# Substitutions in a minibinder against a Cellulophaga DUF3806 protein

A tryptophan on a β-strand marked the binding site on the target, a DUF3806 domain-containing protein from Cellulophaga. It began a run of hydrophobic and aromatic residues that faced a 70-residue minibinder. Every structure and outcome described here was computed, and none was measured.

Target sequence: MDINLILNKINFVSRYKEICLDHNDYENRLRGRNTKRYLAILKKLDENFSYVSKDKFFTLKYEYEAFELNLGLVINDGLVEPSLYVIRNEDWILYHRFDFISEKLHPGFRENFNLPKYKAEAELEAVLTEILKLYKDIRVAFVKDF

Starting binder sequence: GLAGLSPHILYRIFAAAADLVRGIKTGSVDRVLDEYPDLAPYRDDVEEALGYDFENTDPQDIFLEFLREN

Co-folded model of the target and the binder:
């Protein structure tokens, strides 16, 4: 499976870079964590979001044939850590934080970009909306090509 | 140790270690936990993770190899 072709087709790196640029105020980020509020925001965007309390992250799962194509989100202290994790018949196929796969596709990415920041819940909702769009486009392209 | 962790926590630790090794040049447990405070319960695991070559290797490759061997 060549996820890199799918990511290139949807312009993943430039789209993720734009999210990071638009949400880059590290100094004024909203400190702390509010799992209940953050889950409520996520469920407004897609009712199938859940929180995995054991592992302290939020996830949205999507099943297609033998694959799970899943979004993972760690949301804490004004930072959003989005990851794609893929499982096929109980085998872990990949686990990519968006900034690390962006670096792999476009060397030098992480010199200036890593994780989107948020100063308030309204900005968090904007970040999550943009990440969700990007992730859902991965799913659409995956289903079309595989 | 690392072998007892769920895959999600394991990846989070590897990603955090990789982030700070690249940014700081010399990672330390305290620096990782300053940036990722909800990993505080895993201090010993973070110390073990900092022994891997995240400067030259993508954390996903180390993660998948670790799962295959453990």
């Amino acid at each position: 499976m060549d996820i890199n072709l799918i990511l290139n087709k949807i312009n993943f790196v430039s789209r993720y870079k734009e999210i990071c640029l638009d949400h880059n105020d590290y100094e004024n980020r909203l400190r702390g964590r509010n799992t209940k509020r953050y889950l409520a925001i996520l469920k407004k965007l897609d009712e199938n979001f859940s929180y995995v309390s054991k592992d302290k992250f939020f996830t949205l799962k999507y099943e297609y044939e033998a694959f799970e194509l899943n979004l993972g989100l760690v949301i804490n202290d004004g930072l959003v850590e989005p990851s794609l994790y893929v499982i096929r018949n109980e085998d872990w196929i990949l686990y990519h934080r968006f900034d690390f796969i962006s670096e792999k596709l476009h060397p030098g990415f992480r010199e200036n970009f890593n994780l989107p920041k948020y100063k308030a819940e309204a900005e968090l909702e904007a970040v999550l909306t943009e990440i969700l769009k990007l992730y859902k486009d991965i799913r659409v392209a995956f289903v079309k090509d595989f | 140790g690392l072998a007892g962790l769920s895959p999600h926590i394991l990846y989070r630790i590897f990603a955090a270690a990789a982030d700070l090794v690249r940014g700081i040049k010399t990672g330390s447990v305290d620096r990782v936990l300053d940036e990722y405070p909800d990993l505080a319960p895993y201090r010993d695991d973070v110390e073990e993770a900092l022994g891997y070559d995240f400067e030259n290797t993508d954390p996903q490759d180390i993660f998948l190899e670790f799962l295959r061997e453990n």

In the starting model, binder helix 1 ran from target W92 and D55, past Y95 and R97, to F100 and R110. Binder helix 4 lay along target W92 to H96, while helix 2 reached target Y26 and E81. Each candidate carried one substitution and was compared with the parent, the best design at that point.

## 1. A18→M

A18→M, in binder helix 1, left predicted binding essentially unchanged. Alanine already rested against target F100, and methionine did the same. The longer hydrophobic side chain found no additional partner, and the parent kept alanine.

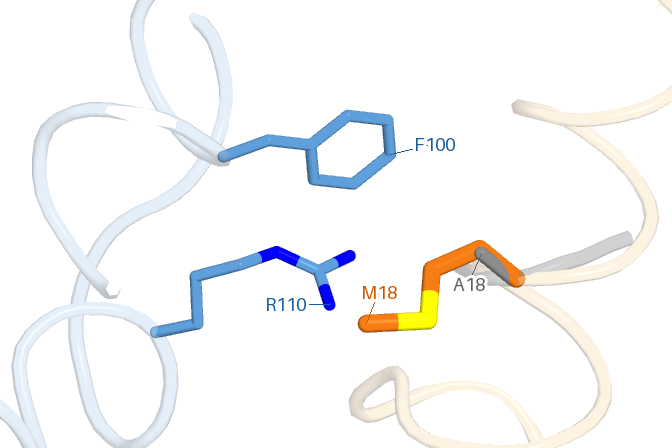
Binder A18→M with target F100 and R110, showing the old side chain in gray, the new one in orange and target residues in blue. The close-ups each come from a single predicted structure, whose polar contacts are dashed; the text follows the consensus of the predictions, so the two can differ.

## 2. Y11→K

With Y11→K in helix 1, predicted affinity decreased sharply. The tyrosine had lain across target Y95, H96 and R97 and hydrogen-bonded to the R97 backbone. Lysine still touched Y95 and made a hydrogen bond to H96, but lost R97, while binder helix 4 gave up some hydrophobic contact. A slender, charged chain was probably a poor replacement for the broad ring.

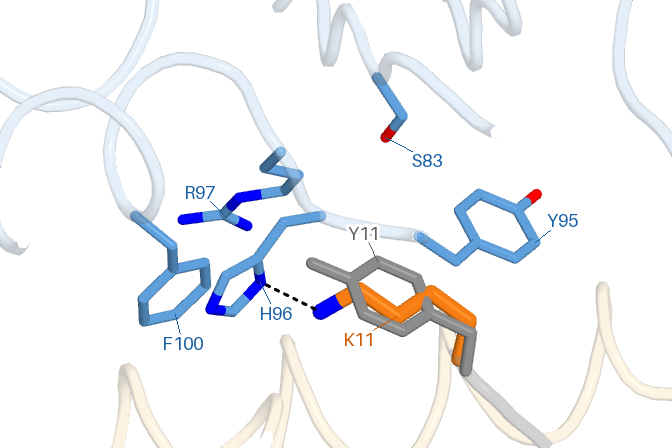
Binder Y11→K with target S83, Y95, H96, R97 and F100.

## 3. L64→S

The candidate carrying L64→S in helix 4 scored below the parent. Leucine had covered target W92, I93 and L94, whereas serine made no lasting contact, and binder F63 also came away from W92. Serine was likely too short and polar for this hydrophobic patch.

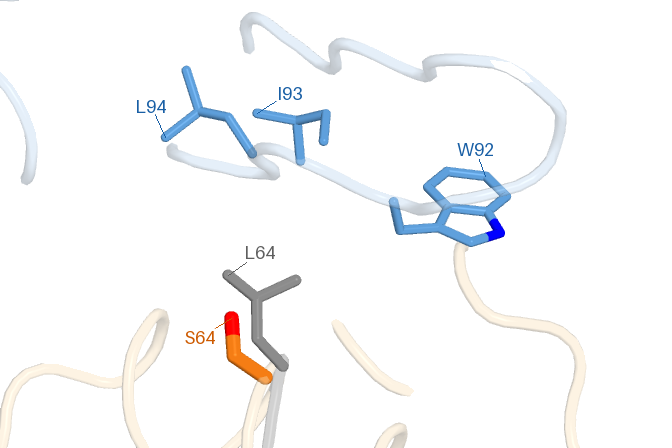
Binder L64→S beside target W92, I93 and L94.

## 4. Y11→D

Y11→D made the modelled interaction much weaker. Aspartate retained contact with target Y95 and H96 and the hydrogen bond to the R97 backbone, and added a bond to H96. However, it no longer lay against R97, and nearby binder H8 lost its packing against target D55, Y85 and W92. Taken with the lysine result, this suggested that hydrogen bonding could not make up for the missing aromatic surface.

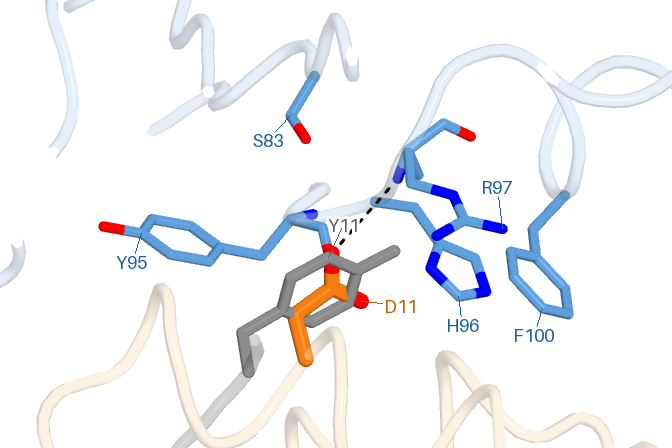
Binder Y11→D among target S83, Y95, H96, R97 and F100.

## 5. D58→E

Predicted affinity stayed about level after D58→E, in the loop before binder helix 4. Both acids only grazed target F100 and K104. Contacts shifted elsewhere, including loss of the salt bridge from binder D61 to target K104, with no clear net effect. The substitution was not kept.

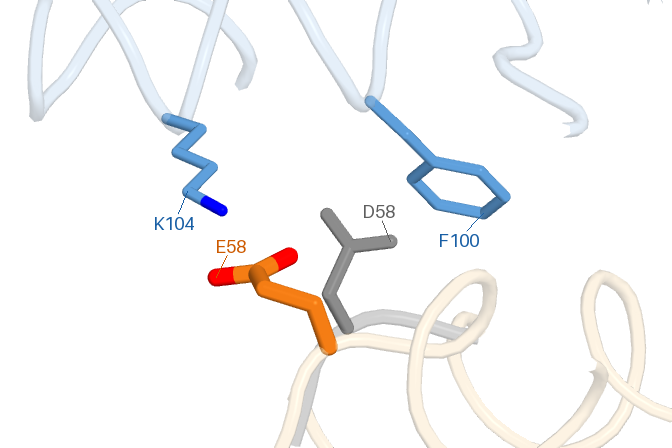
Binder D58→E near target F100 and K104.

## 6. H8→L

H8→L, near the start of helix 1, greatly reduced predicted binding. Histidine had sat among target D55, F57, Y85, W92 and Y95, with a hydrogen bond to Y95. Leucine touched the same residues but could not supply that bond. This largely aromatic pocket appeared to favor a flat ring with a polar edge over plain hydrophobic bulk.

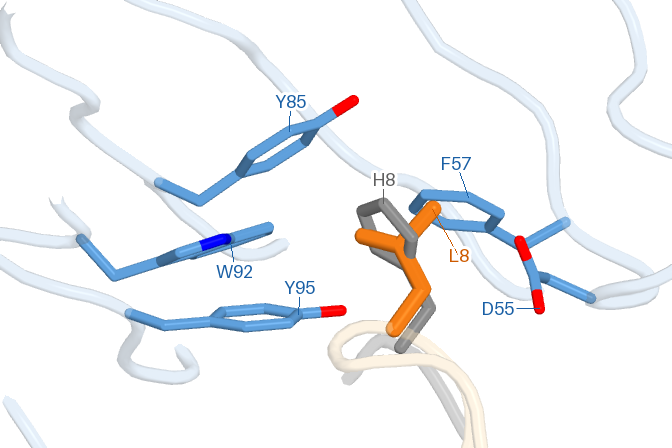
Binder H8→L among target D55, F57, Y85, W92 and Y95.

## 7. Q60→F

The Q60→F candidate, altered in helix 4, scored about the same as the parent. Glutamine had contacted target L94, Y95 and H96 and hydrogen-bonded to the Y95 backbone. Phenylalanine extended the contact to W92 and I93 but gave up that bond, and binder Y11 lost its packing against target R97. Gains and losses may have cancelled, and glutamine stayed.

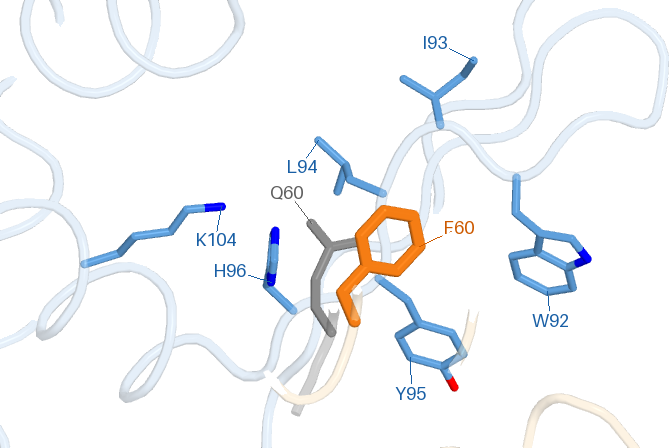
Binder Q60→F with target W92 through H96 and K104.

## 8. A15→L

Predicted affinity increased with A15→L in helix 1. Alanine had scarcely reached target R97 and F100, while leucine settled against both, probably filling space between the arginine's aliphatic stem and the phenyl ring.

The surrounding contacts also rearranged. Binder R12 gained a salt bridge to target E81, and binder Y11 and E35 gained hydrogen bonds to the target's Y95 backbone and N114, respectively. Losses included the salt bridge from binder D19 to target R97 and the contact of binder A18 with target F100. This candidate became the parent.

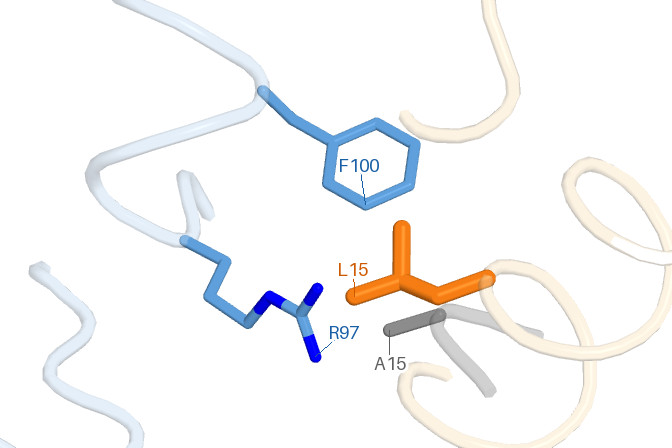
Binder A15→L beside target R97 and F100.

## 9. R22→D

The charge reversal R22→D in helix 1 left the modelled interaction about as strong as before. Arginine had placed a positive charge near target R110, and aspartate turned that pairing into a salt bridge. Any benefit may have been offset elsewhere, since binder Y11 and E35 lost their recently gained hydrogen bonds. The parent kept arginine.

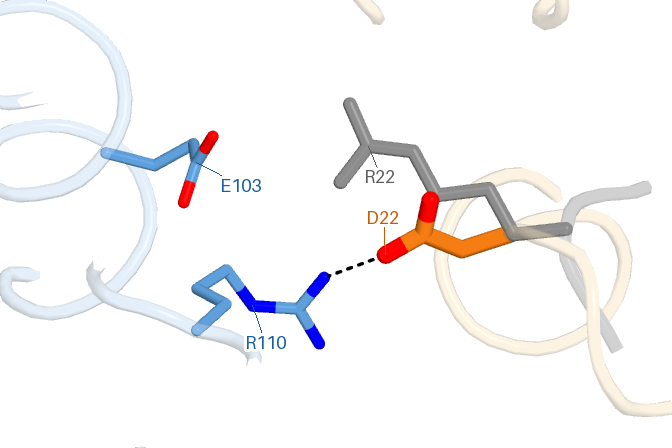
Binder R22→D with target E103 and R110.

## 10. L15→K

L15→K scored far below the parent. Leucine had rested on target R97 and F100, but the lysine variant could not be placed reliably on the target, so its contacts were unknown. A plausible cause was the arrival of a positive charge beside R97, in a space that suited a nonpolar group.

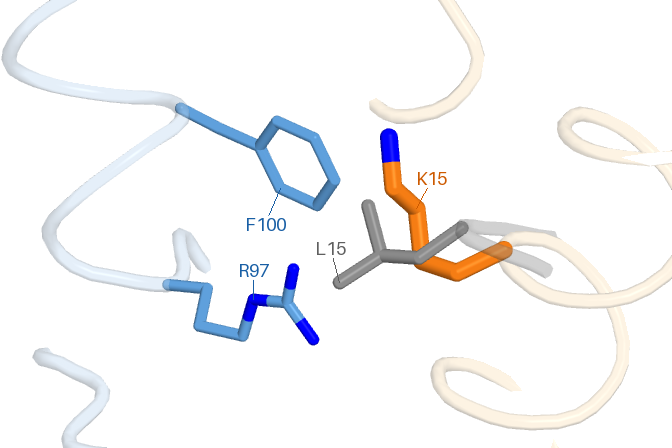
Binder L15→K with target R97 and F100.

## 11. D38→P

Predicted binding was reduced by D38→P, in the loop after helix 2. Aspartate had sat near the like charge of target E81, while proline only brushed target N76. Although that apparent repulsion disappeared, so did the salt bridge from binder R12 to E81 and some contacts of binder Y11. Proline's restricted backbone may have disturbed the neighboring fit.

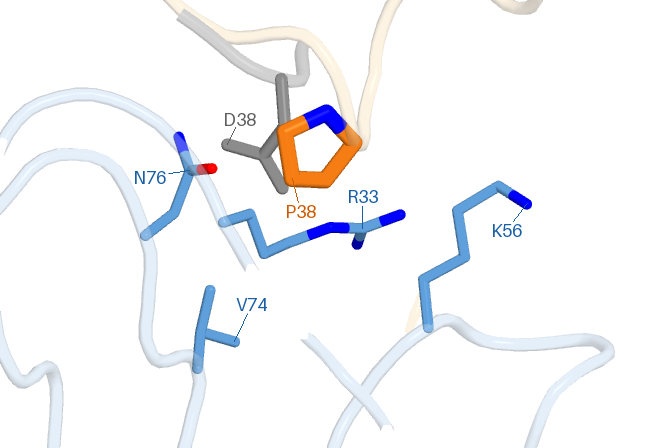
Binder D38→P with target R33, K56, V74 and N76.

## 12. F63→Q

After F63→Q in helix 4, the modelled interaction became far weaker. Phenylalanine had leaned against target Y95, and with glutamine the prediction settled on no dependable binding arrangement. The ring may have supported both that contact and the binder's own helix packing, though these roles could not be separated.

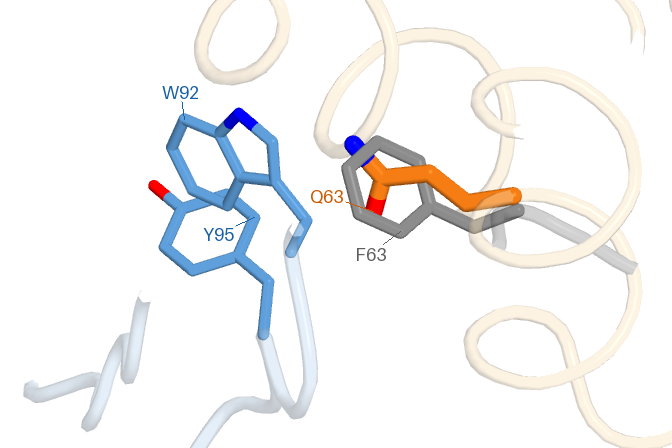
Binder F63→Q beside target W92 and Y95.

## 13. R12→I

R12→I in helix 1 brought a large decrease in predicted affinity. Arginine had combined contact with target V74 and a salt bridge to target E81. The isoleucine variant's position on the target was uncertain. A short, branched hydrophobe might suit valine, but it presumably lacked the reach and charge needed here.

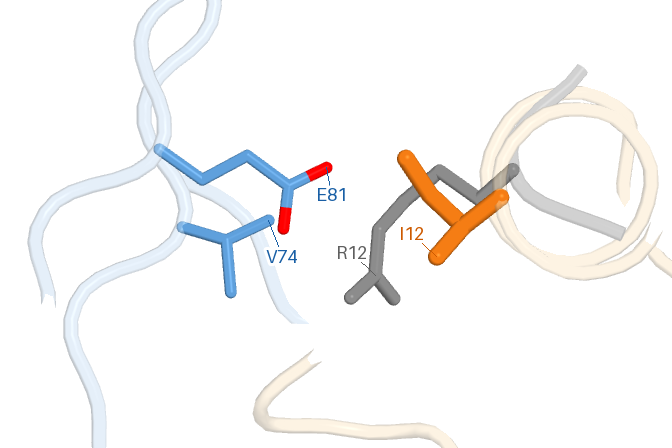
Binder R12→I with target V74 and E81.

## 14. L64→S

Repeated on the parent containing L15, L64→S reduced predicted binding severely. Serine again failed to hold target W92, I93 and L94. This time binder Q60 also left target L94, and binder Y11 no longer lay against target R97. The result strengthened the case for a substantial hydrophobic side chain at position 64.

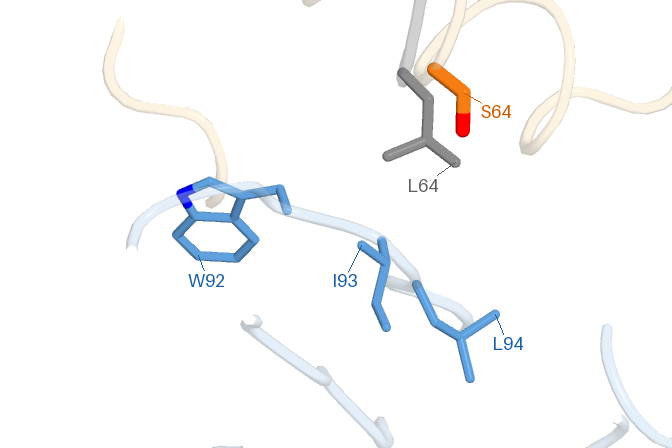
Binder L64→S with target W92, I93 and L94.

## 15. P37→R

With P37→R, in the loop after helix 2, the modelled interaction got stronger. Proline had made only glancing contact with target N76 and D77. Arginine sat near the like charge of target R31, so its own contacts did not explain the result.

Elsewhere, binder D19 regained its salt bridge to target R97, and the binder's own R31 met target Y26 while approaching the positive target K117. Replacing proline may have let the loop and helix settle differently. This candidate became the parent, carrying A15→L/P37→R.

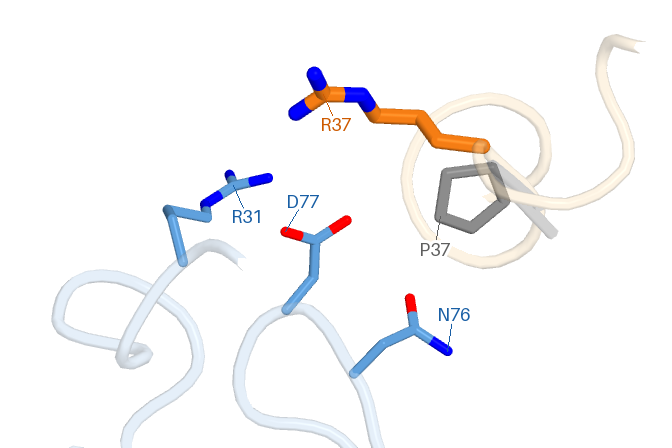
Binder P37→R near target R31, N76 and D77.

## 16. S6→I

S6→I, just before helix 1, decreased predicted affinity. Serine had hydrogen-bonded to target D55, whereas isoleucine lay against target W92 and Y95. Binder H8 meanwhile lost contact with target Y85 and W92. The new hydrophobic contact seemed to come at the expense of the histidine's fit, and serine was retained.

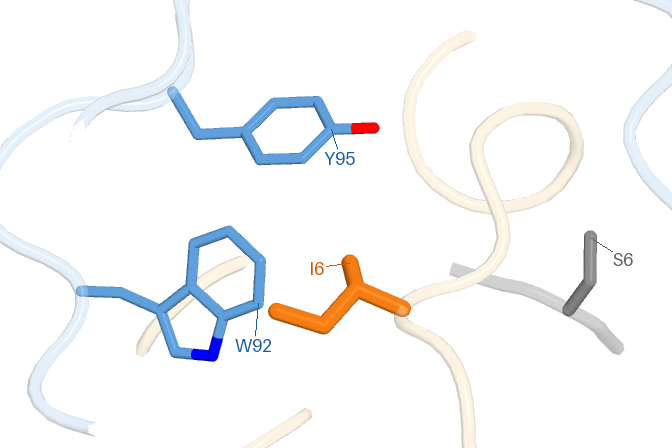
Binder S6→I with target W92 and Y95, the old binder superimposed on the new pose.

## 17. H8→L

On the A15→L/P37→R background, H8→L scored far below the parent. Leucine kept target D55, F57 and Y95 as neighbors but lost Y85, W92 and the hydrogen bond to Y95. That bond was missing from both H8→L candidates, making its loss a likely contributor alongside the change in shape.

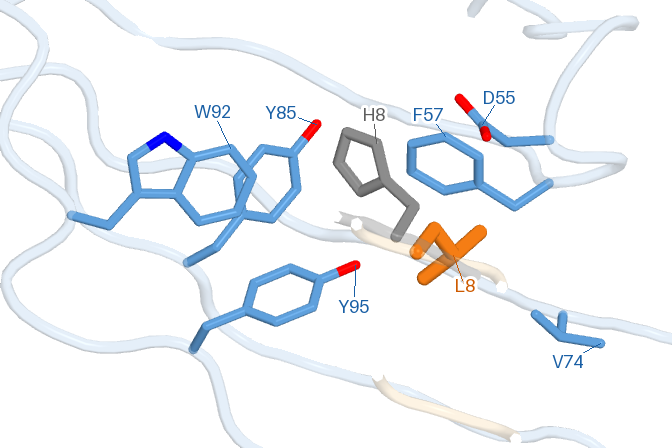
Binder H8→L among target D55, F57, V74, Y85, W92 and Y95.

## 18. R31→Q

Predicted binding was effectively unchanged by R31→Q in binder helix 2. Glutamine preserved the contact with target Y26 and removed the positive charge near target K117, while binder F63 gained contact with target W92. The like-charge pairing had apparently cost little, and the parent stayed as it was.

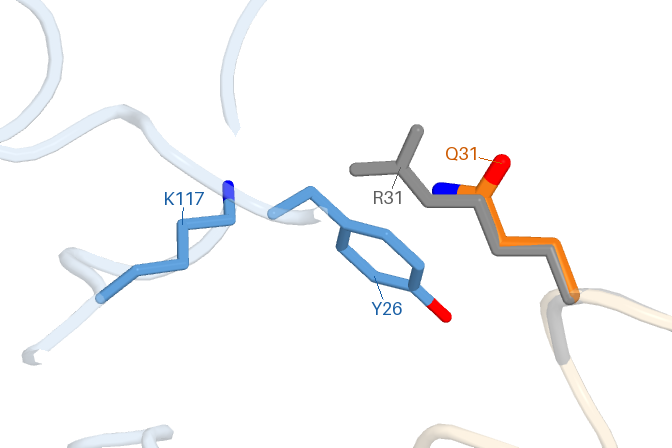
Binder R31→Q with target Y26 and K117.

## 19. R31→I

Binder R31→I scored roughly level with the parent. Isoleucine also removed the charge near target K117 but only skimmed target Y26, and binder F63 again reached target W92. With charged, polar and hydrophobic residues performing alike, position 31 appeared tolerant. Arginine was retained.

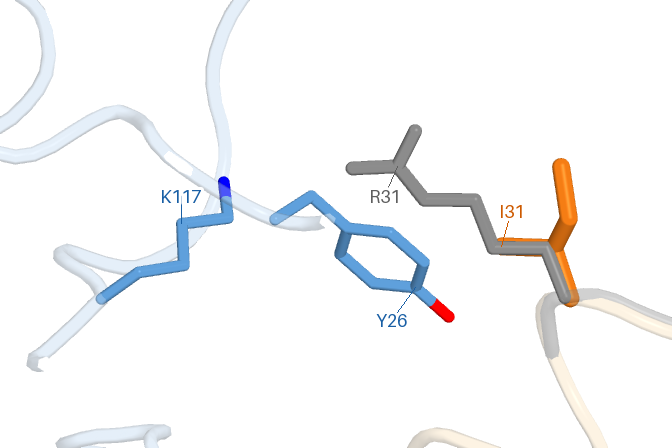
Binder R31→I beside target Y26 and K117.

## The resulting design

The best design was A15→L/P37→R. Its predicted binding was greatly improved over the start, and its interface was modelled with confidence.

Final binder sequence: GLAGLSPHILYRIFLAAADLVRGIKTGSVDRVLDEYRDLAPYRDDVEEALGYDFENTDPQDIFLEFLREN

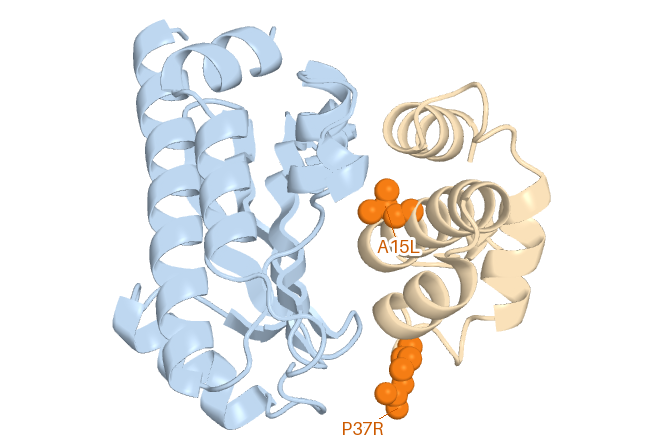
The whole final complex, with the target in pale blue, the binder in pale orange and the A15→L/P37→R side chains as orange spheres.

## What the target favored in a binder

The predictions favored a binder that covered the target strand from W92 to R97, and nearby F100, with rings and hydrophobic side chains supported by specific polar contacts. On binder helix 1, this meant histidine at 8 to fill the aromatic pocket and bond to target Y95, tyrosine at 11 to span target Y95 to R97, arginine at 12 to reach target V74 and E81, and leucine at 15 against target R97 and F100. On helix 4, it meant phenylalanine at 63 against target Y95 and leucine at 64 over target W92, I93 and L94.

In the binder's loops, the models preferred serine to isoleucine at 6, beside target D55. They also preferred arginine at 37 and aspartate at 38 to proline, possibly for indirect reasons. Binder positions 18, 22, 31, 58 and 60 tolerated the substitutions tried.

The changes to avoid, by these predictions, were replacing the rings at binder positions 8, 11 and 63, removing the long positive side chain at 12, putting lysine at 15, and shrinking 64 to a small polar residue. Relieving like-charge pairs at 22, 31 or 38 did not increase predicted affinity, and added hydrophobic bulk helped only at 15, where alanine had fallen short of the target surface.